The target is the bacterial divalent-cation tolerance protein CutA.

Target sequence: MNDPLLVLTTYPDQEGAERLAAELVRARLAACVNVLPAVRSFYLWEGRENSGTEHQLFIKTRDALYPQVESAILDAHPYELPEIIATTISRGLPGYLNWIESSTS

Starting nanobody binder, numbered sequentially rather than by an antibody scheme: QVQLVESGGGLVQPGGSLRLSCAASGFTFSKSTMSWVRQAPGEGFEWVSSIKSSGQVIDGDSAKGRFTTSRDDAKNTLYLQMSNLQPEDTGVYYCATLKVGFGLLASGSWGQGTQVTVSS

Modelled complex:
Amino acid sequence: MNDPLLVLTTYPDQEGAERLAAELVRARLAACVNVLPAVRSFYLWEGRENSGTEHQLFIKTRDALYPQVESAILDAHPYELPEIIATTISRGLPGYLNWIESSTS
Amino acid sequence: QVQLVESGGGLVQPGGSLRLSCAASGFTFSKSTMSWVRQAPGEGFEWVSSIKSSGQVIDGDSAKGRFTTSRDDAKNTLYLQMSNLQPEDTGVYYCATLKVGFGLLASGSWGQGTQVTVSS
Repeated sequence: MNDPLLVLTTYPDQEGAERLAAELVRARLAACVNVLPAVRSFYLWEGRENSGTEHQLFIKTRDALYPQVESAILDAHPYELPEIIATTISRGLPGYLNWIESSTS
Repeated sequence: QVQLVESGGGLVQPGGSLRLSCAASGFTFSKSTMSWVRQAPGEGFEWVSSIKSSGQVIDGDSAKGRFTTSRDDAKNTLYLQMSNLQPEDTGVYYCATLKVGFGLLASGSWGQGTQVTVSS
């Protein structure tokens, strides 16, 4: 399946997120990875009010490469169960979608 | 019942060193990824480093080049060797098992923390 795919994951610091993004592009597992500015999360844990910082990655790839993208994220990730979810890119500018395919082939 | 107990914190001058320990029980330590997380006064949690069951260490930005994370599976103990400490390293250091869905605390167990103060 060559459907264009958007994979979402998070990473707990900036330089690590950027290294992961660069690895995915260099290995041609992603056409482009966006690393967003830090997000602050606010939550309760064991009765404590707290906050933390995460960096969101948007990974533009192809459905056929998902297992390899997942493995690369797992290898680089410090958490046992990192957020890794994906959705199909159901519509897009045709030239851009073609570029995703050619950049990951 | 999972227990994580940190020790080794204290007051140190800038440029100094400390070694933190975390005694773990109530789970299979040798098969778990272990992490250090810190919290400066008035700030949120900051991930410091993790070490996988394989021994692979993944350092966060604050740890790179200054801190060394290790584990002793025979003693169920996680270590953090800190060197060249600076005032911005002041905070409470927690030993944790971390999972992420949204934020650092999607699931996992945390110790009570040990205080590190870097001050003249």

Every structure and every shift in binding described here comes from prediction, not measurement.

## Mutant 1

When you put Asp59→Gln and Phe102→Arg into the binder, predicted affinity holds about level, and the starting design remains the reference. In CDR2, Gln59 only grazes target Asp13 and Arg19, as the aspartate does. In CDR3, Phe102 merely brushes target Glu83, whereas Arg102 makes a backbone hydrogen bond to target Glu54. Binder Lys64 also gains a salt bridge with target Glu15, but these added polar contacts bring no clear benefit.

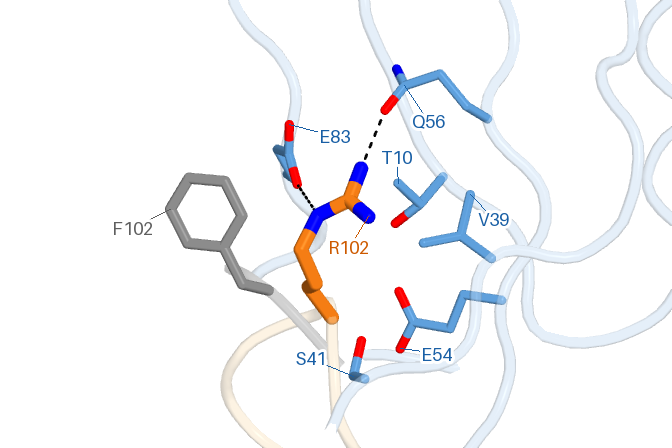
Phe102→Arg near target Glu54 and Glu83, with the old side chain gray, the new one orange and target residues blue. Each close-up shows one of several predicted models, with close polar atoms joined by dashes; only those that persist from model to model count as bonds in the text.

## Mutant 2

Binding is evaluated for Thr33→Tyr, Phe102→Lys, Leu104→Glu and Gly108→Ile, which together are predicted to hurt it severely. No reliable bound structure emerges. In the reference, CDR1 Thr33 lies against target Glu80 and makes a backbone hydrogen bond to it, CDR3 Leu104 rests on target Tyr79, and Gly108 has no stable contact. Crowding at 33 or charge at 104 may be responsible, but neither is tested alone.

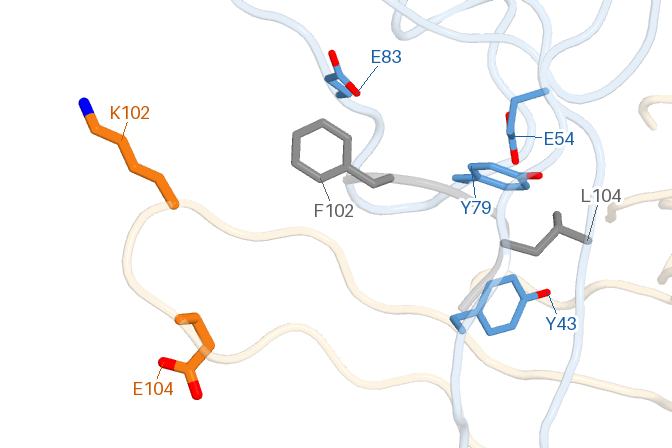
Phe102→Lys and Leu104→Glu, overlaid on the reference pose near target Tyr79 and Glu83.

## Mutant 3

Here Ser32→Gly and Lys99→Thr keep predicted binding roughly steady, and neither is retained. CDR1 position 32 only skims target Glu80 with either residue. In CDR3, Lys99 leans on that glutamate, while Thr99 instead forms a main-chain hydrogen bond with target Leu81. The lysine's positive charge therefore seems dispensable, despite its acidic neighbor.

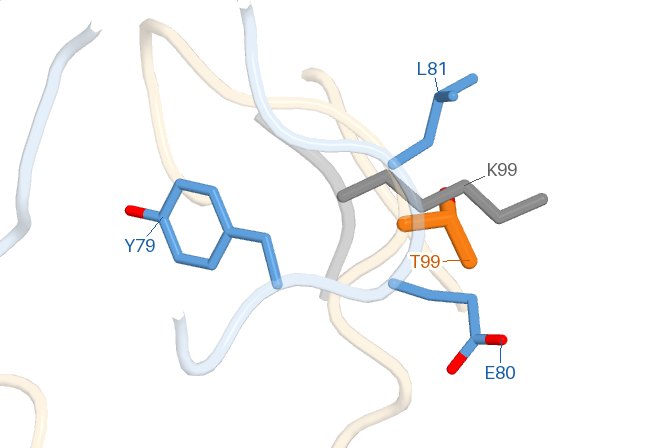
Lys99→Thr beside target Tyr79, Glu80 and Leu81.

## Mutant 4

Following Lys31→Glu, Val57→Thr, Val100→Gly and Ala106→Gly, the binder is expected to bind more tightly, and this mutant becomes the reference. Positions 31 in CDR1 and 57 in CDR2 make no lasting contact before or after. In CDR3, position 100 still just grazes target Tyr79 and Leu81, and Gly106 now brushes target Trp45.

The clearer gains lie next door: binder Lys99 pairs its backbone with that of target Glu80, and binder Phe102 settles against target Thr10 and Val39. Glycine permits backbone angles that other residues resist, so the new glycines may let the loop fit better, although the four changes cannot be separated.

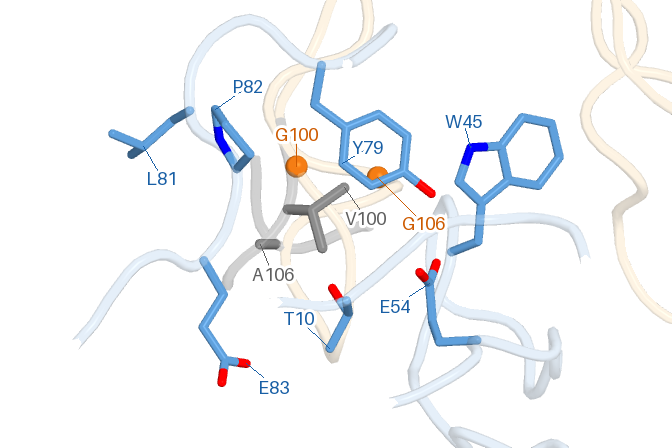
Val100→Gly and Ala106→Gly with target Thr10, Trp45, Tyr79 and Leu81.

## Mutant 5

When you put Ser50→His, Leu98→Gly, Phe102→Leu and Gly106→Ser into the binder, predicted affinity falls sharply. The complex cannot be modelled with confidence, so only the old contacts offer clues. CDR2 Ser50 sits against target Pro78, where histidine may not fit. CDR3 Leu98 covers target Tyr79, which glycine has no side chain to do, and Leu102 lacks the ring that meets target Thr10, Val39 and Glu54.

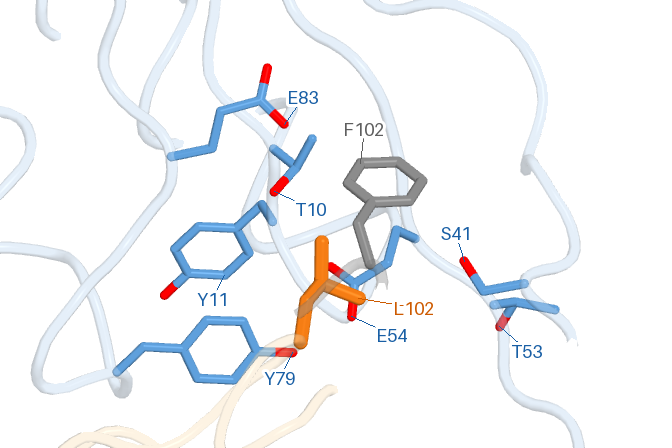
Phe102→Leu, overlaid on the reference pose near target Thr10 and Glu54.

## Mutant 6

Binding is computed for Ile58→Leu, Asp59→Glu, Leu98→Thr and Leu104→Ser, which hurt it greatly. In CDR2, Leu58 keeps target His77 and adds Pro78, while Glu59 stays peripheral. In CDR3, Thr98 preserves the backbone bond to target Glu80 but loses the packing against Tyr79, and Ser104 gives up a slight touch on target Leu81. Binder Lys99 loses its bond to target Glu80, and binder Phe102 leaves target Thr10 and Val39 for Tyr43. A disturbed CDR3 is the likelier cause.

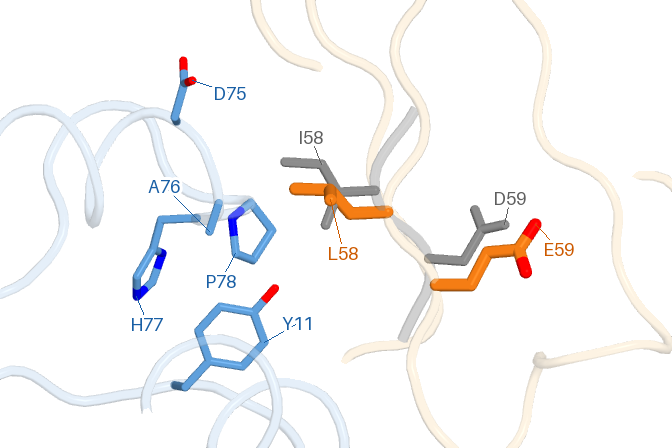
Ile58→Leu and Asp59→Glu near target His77 and Pro78.

## Mutant 7

Here Leu98→Phe and Gly100→His lower predicted binding. Phe98 keeps the backbone bond to target Glu80, yet its larger side chain does not reproduce leucine's fit against target Tyr79. His100 gains contact with target Leu81, but binder Phe102 comes away from target Thr10 and Val39. Extra bulk in one part of the loop appears to cost packing in another.

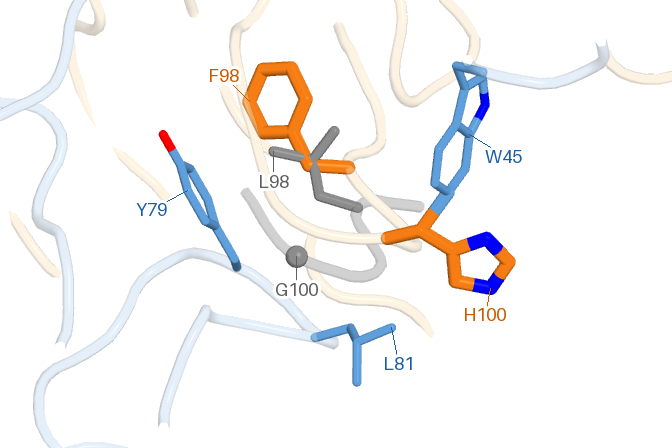
Leu98→Phe and Gly100→His with target Trp45, Tyr79 and Leu81.

## Mutant 8

Following Ser50→Met and Lys99→Gln, the binder is expected to bind far less tightly, and its placement becomes uncertain. In the reference, Lys99 bonds to target Glu80 and Leu81 through backbone atoms that glutamine also has, and threonine is tolerated there in mutant 3. Suspicion thus falls on Met50, which puts a long side chain where a small serine meets target Pro78.

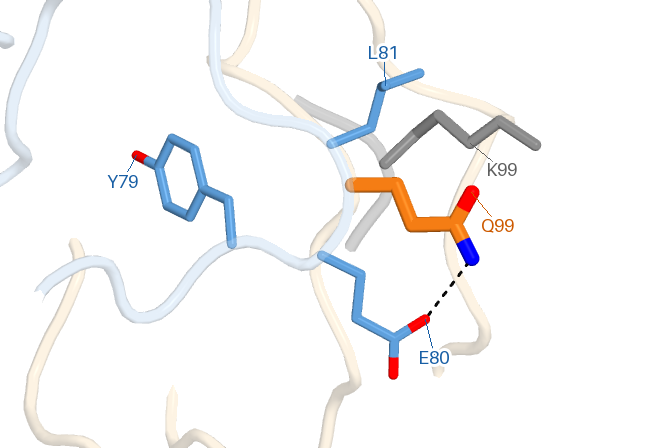
Lys99→Gln beside target Tyr79, Glu80 and Leu81.

## Mutant 9

When you put Ile58→Val, Gly101→Ala, Phe102→Leu and Gly106→Ser into the binder, modelled affinity falls. Position 58 moves from target His77 to Pro78, Ala101 gains a backbone bond with target Leu81, and Ser106 loses a faint contact with target Trp45. Leu102 finds no stable partner, abandoning target Thr10, Val39 and Glu54. This suggests that the patch suits a broad aromatic ring better than a branched aliphatic group.

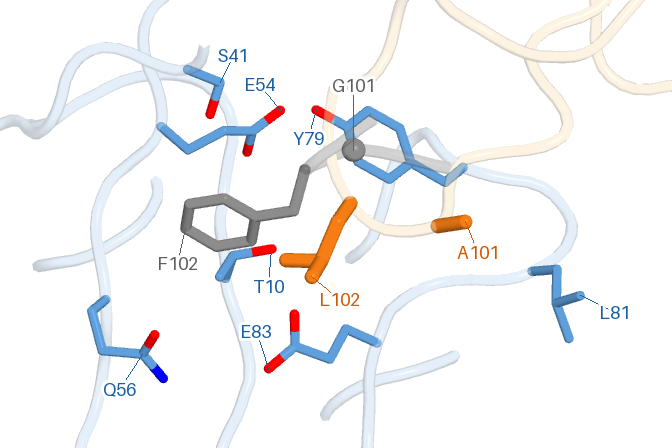
Gly101→Ala and Phe102→Leu with target Thr10, Glu54 and Leu81.

## Mutant 10

Binding is evaluated for Ser50→Val, Gly101→Lys, Leu105→Tyr and Gly106→Trp, which are predicted to weaken it drastically. No dependable complex results. Every change adds volume: Val50 beside target Pro78, Tyr105 where leucine meets target Tyr43, and Lys101 and Trp106 where glycines skirt target Glu54, Tyr79 and Trp45. Crowding is plausible, but its source cannot be singled out.

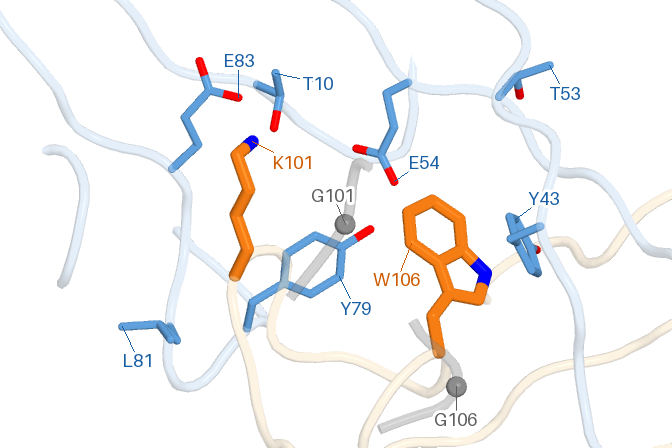
Gly101→Lys and Gly106→Trp, overlaid on the reference pose near target Tyr43, Glu54 and Tyr79.

## Mutant 11

Here Ser32→His and Lys99→Leu raise predicted binding, and both are carried into the new reference. Ser32 has no steady contact, but His32 reaches target Glu80, lying against it and forming a hydrogen bond, a natural role for an imidazole beside an acid. Leu99 trades lysine's backbone bonds to target Glu80 and Leu81 for nonpolar packing against that same Leu81.

Elsewhere, binder Leu98 takes up a backbone bond with target Leu81, binder Ser50 bonds to the backbone of target Pro78, and binder Lys64 forms a salt bridge with target Glu15, while binder Asp61 loses its hydrogen bond to that residue. Both new side chains suit their neighbors, and the credit belongs to the pair.

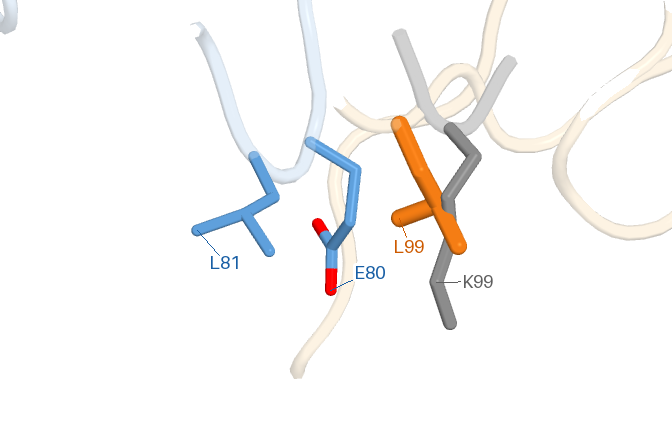
Lys99→Leu beside target Glu80 and Leu81.

## Mutant 12

Following Ser50→Arg and Gly100→Ile, the binder is predicted to hold the target much more weakly, with no trustworthy bound arrangement. In the reference, Ser50 hydrogen-bonds to the backbone of target Pro78, and Gly100 pairs with the backbone of target Leu81. Both contacts need a close approach, which a long arginine or a branched isoleucine could obstruct.

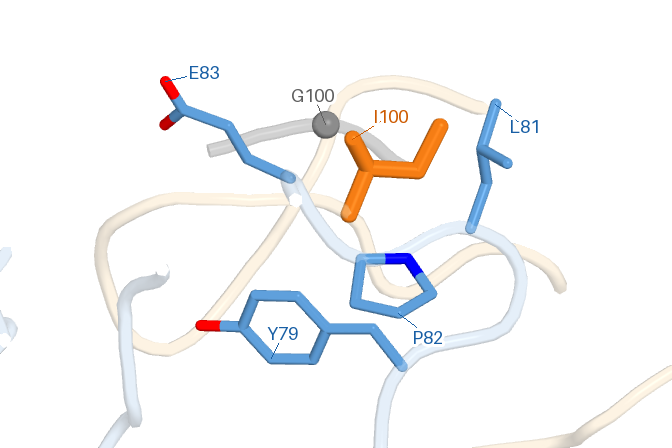
Gly100→Ile, overlaid on the reference pose near target Tyr79 and Leu81.

## Mutant 13

When you put Lys52→Thr and Gly103→Ser into the binder, computed affinity drops steeply, and the binder cannot be placed reliably. CDR2 Lys52 normally donates hydrogen bonds to the backbone of target Leu74 and Asp75, near a helix end, and threonine is probably too short to do so. Gly103 hardly touches target Glu54, so any cost there may come from altered CDR3 shape.

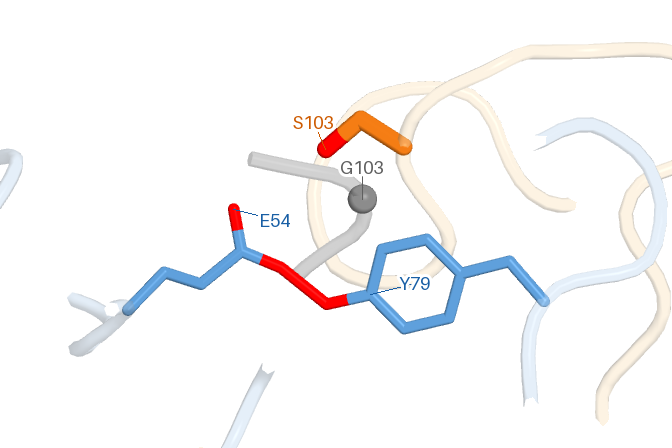
Gly103→Ser, overlaid on the reference pose near target Glu54 and Tyr79.

## Mutant 14

Binding is modelled for Ser35→Ile and Leu104→Arg, which hurt it badly. CDR1 position 35 only grazes target Pro78 either way. Arg104 replaces a marginal leucine, lying against target Ser41 and Tyr43 and forming a salt bridge with Glu83. However, the binder shifts: although CDR3 gains further contacts, Thr33 loses target Glu80 and framework Gln39 loses target Asn50. An attractive new ion pair apparently cannot repay the disruption elsewhere.

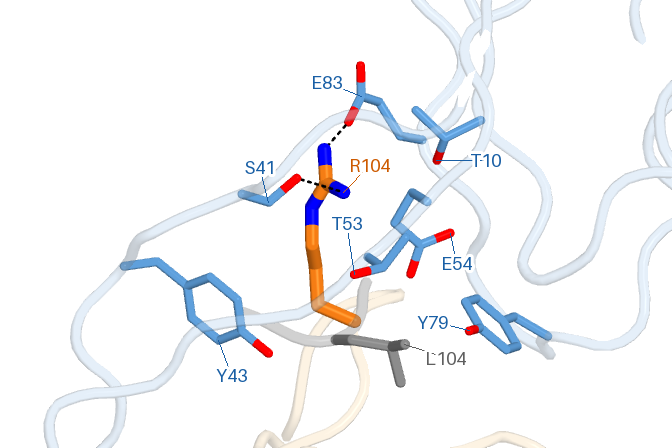
Leu104→Arg with target Ser41, Tyr43 and Glu83.

## Mutant 15

Here Gly103→Asn and Leu104→Phe lower computed binding. Asn103 gains a hydrogen bond to target Glu83, while Phe104 loses leucine's light touch on target Glu54 and Tyr79. Backbone pairing with target Glu80 and Leu81 passes from binder Leu98 and Gly100 to Leu99. The loop seems to slip into a less favorable register.

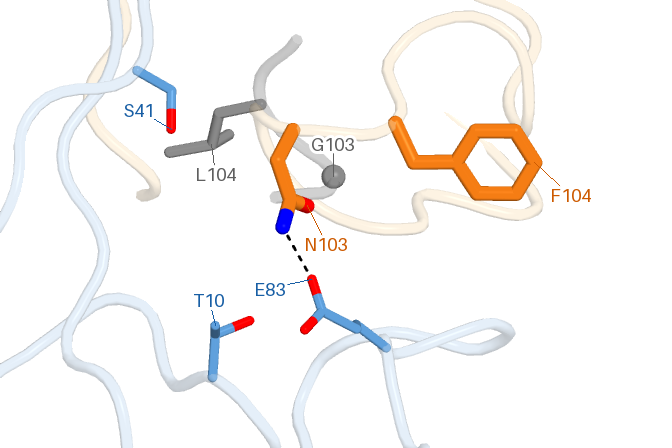
Gly103→Asn and Leu104→Phe near target Thr10, Ser41 and Glu83, with the reference binder overlaid on the mutant's pose.

## Mutant 16

Following Thr33→Val and Leu105→Ile, the binder is expected to bind less tightly. Valine resembles threonine in shape but lacks its hydroxyl. It still meets target Glu80, yet loses the hydrogen bond there and the packing against target Tyr79. Ile105 engages target Tyr43 and Trp45 more fully than leucine, but the binder also loses its backbone bonds to target Leu81 and its salt bridge to target Glu15. These losses seem to outweigh the added packing.

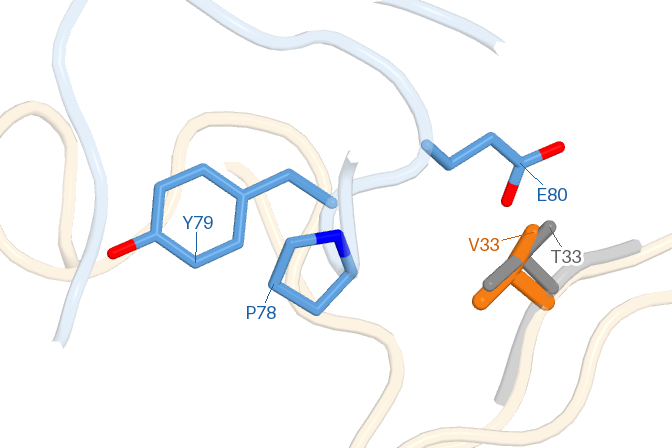
Thr33→Val beside target Pro78, Tyr79 and Glu80.

## Mutant 17

When you put Ile58→Ala and Gly103→Glu into the binder, predicted affinity falls a long way, and no convincing complex forms. Alanine removes most of the side chain that covers target His77 and Pro78. Glutamate restricts a flexible loop position and brings negative charge near target Glu54. Either effect could explain the loss.

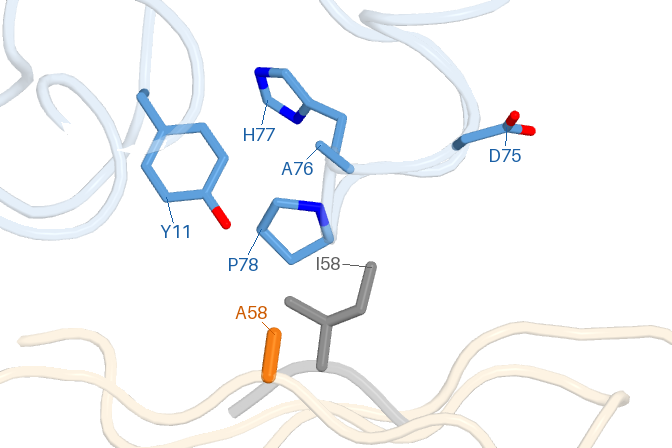
Ile58→Ala near target His77 and Pro78.

## The resulting design

The best design overall is mutant 11, which carries Lys31→Glu, Ser32→His, Val57→Thr, Lys99→Leu, Val100→Gly and Ala106→Gly. Its predicted binding is far better than that of the starting design, and its interface is modelled with moderate confidence.

Final sequence: QVQLVESGGGLVQPGGSLRLSCAASGFTFSEHTMSWVRQAPGEGFEWVSSIKSSGQTIDGDSAKGRFTTSRDDAKNTLYLQMSNLQPEDTGVYYCATLLGGFGLLGSGSWGQGTQVTVSS

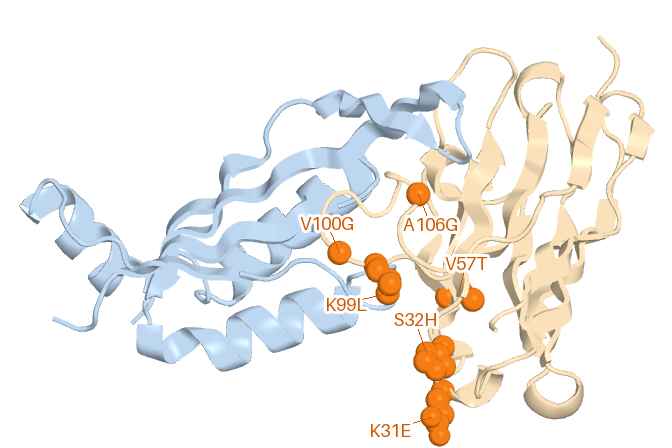
The whole final complex, with the target pale blue, the binder pale orange and side chains that differ from the start as orange spheres.

The predictions favor a binder that grips target residues His77 to Leu81. Because changes always come in groups, the preference at each position is an inference. Binder His32 and Thr33 offer hydrogen bonds to target Glu80, while Leu98 and Leu99 supply aliphatic packing against target Tyr79 and Leu81, supported by backbone pairing from binder Leu98 and Gly100. In CDR2, the favored residues are a small Ser50 against target Pro78, Ile58 over target His77 and Pro78, and a long Lys52 reaching the target's helix end.

Beyond this core, binder Phe102 lays an aromatic ring on target Thr10, Val39 and Glu54, probably helped by the CDR3 glycines. The unchanged framework adds aromatic contacts through Phe45, Trp47, Tyr94 and Trp110, and polar ones through Gln39, Asp61 and Lys64.

The predictions disfavor larger side chains at binder positions 50, 100, 101 and 103, shorter ones at 52 and 58, and replacement of Thr33, Leu98 or Leu104. They also give no reward for a new salt bridge or hydrogen bond that comes at the expense of the existing hold on target Glu80 and Leu81.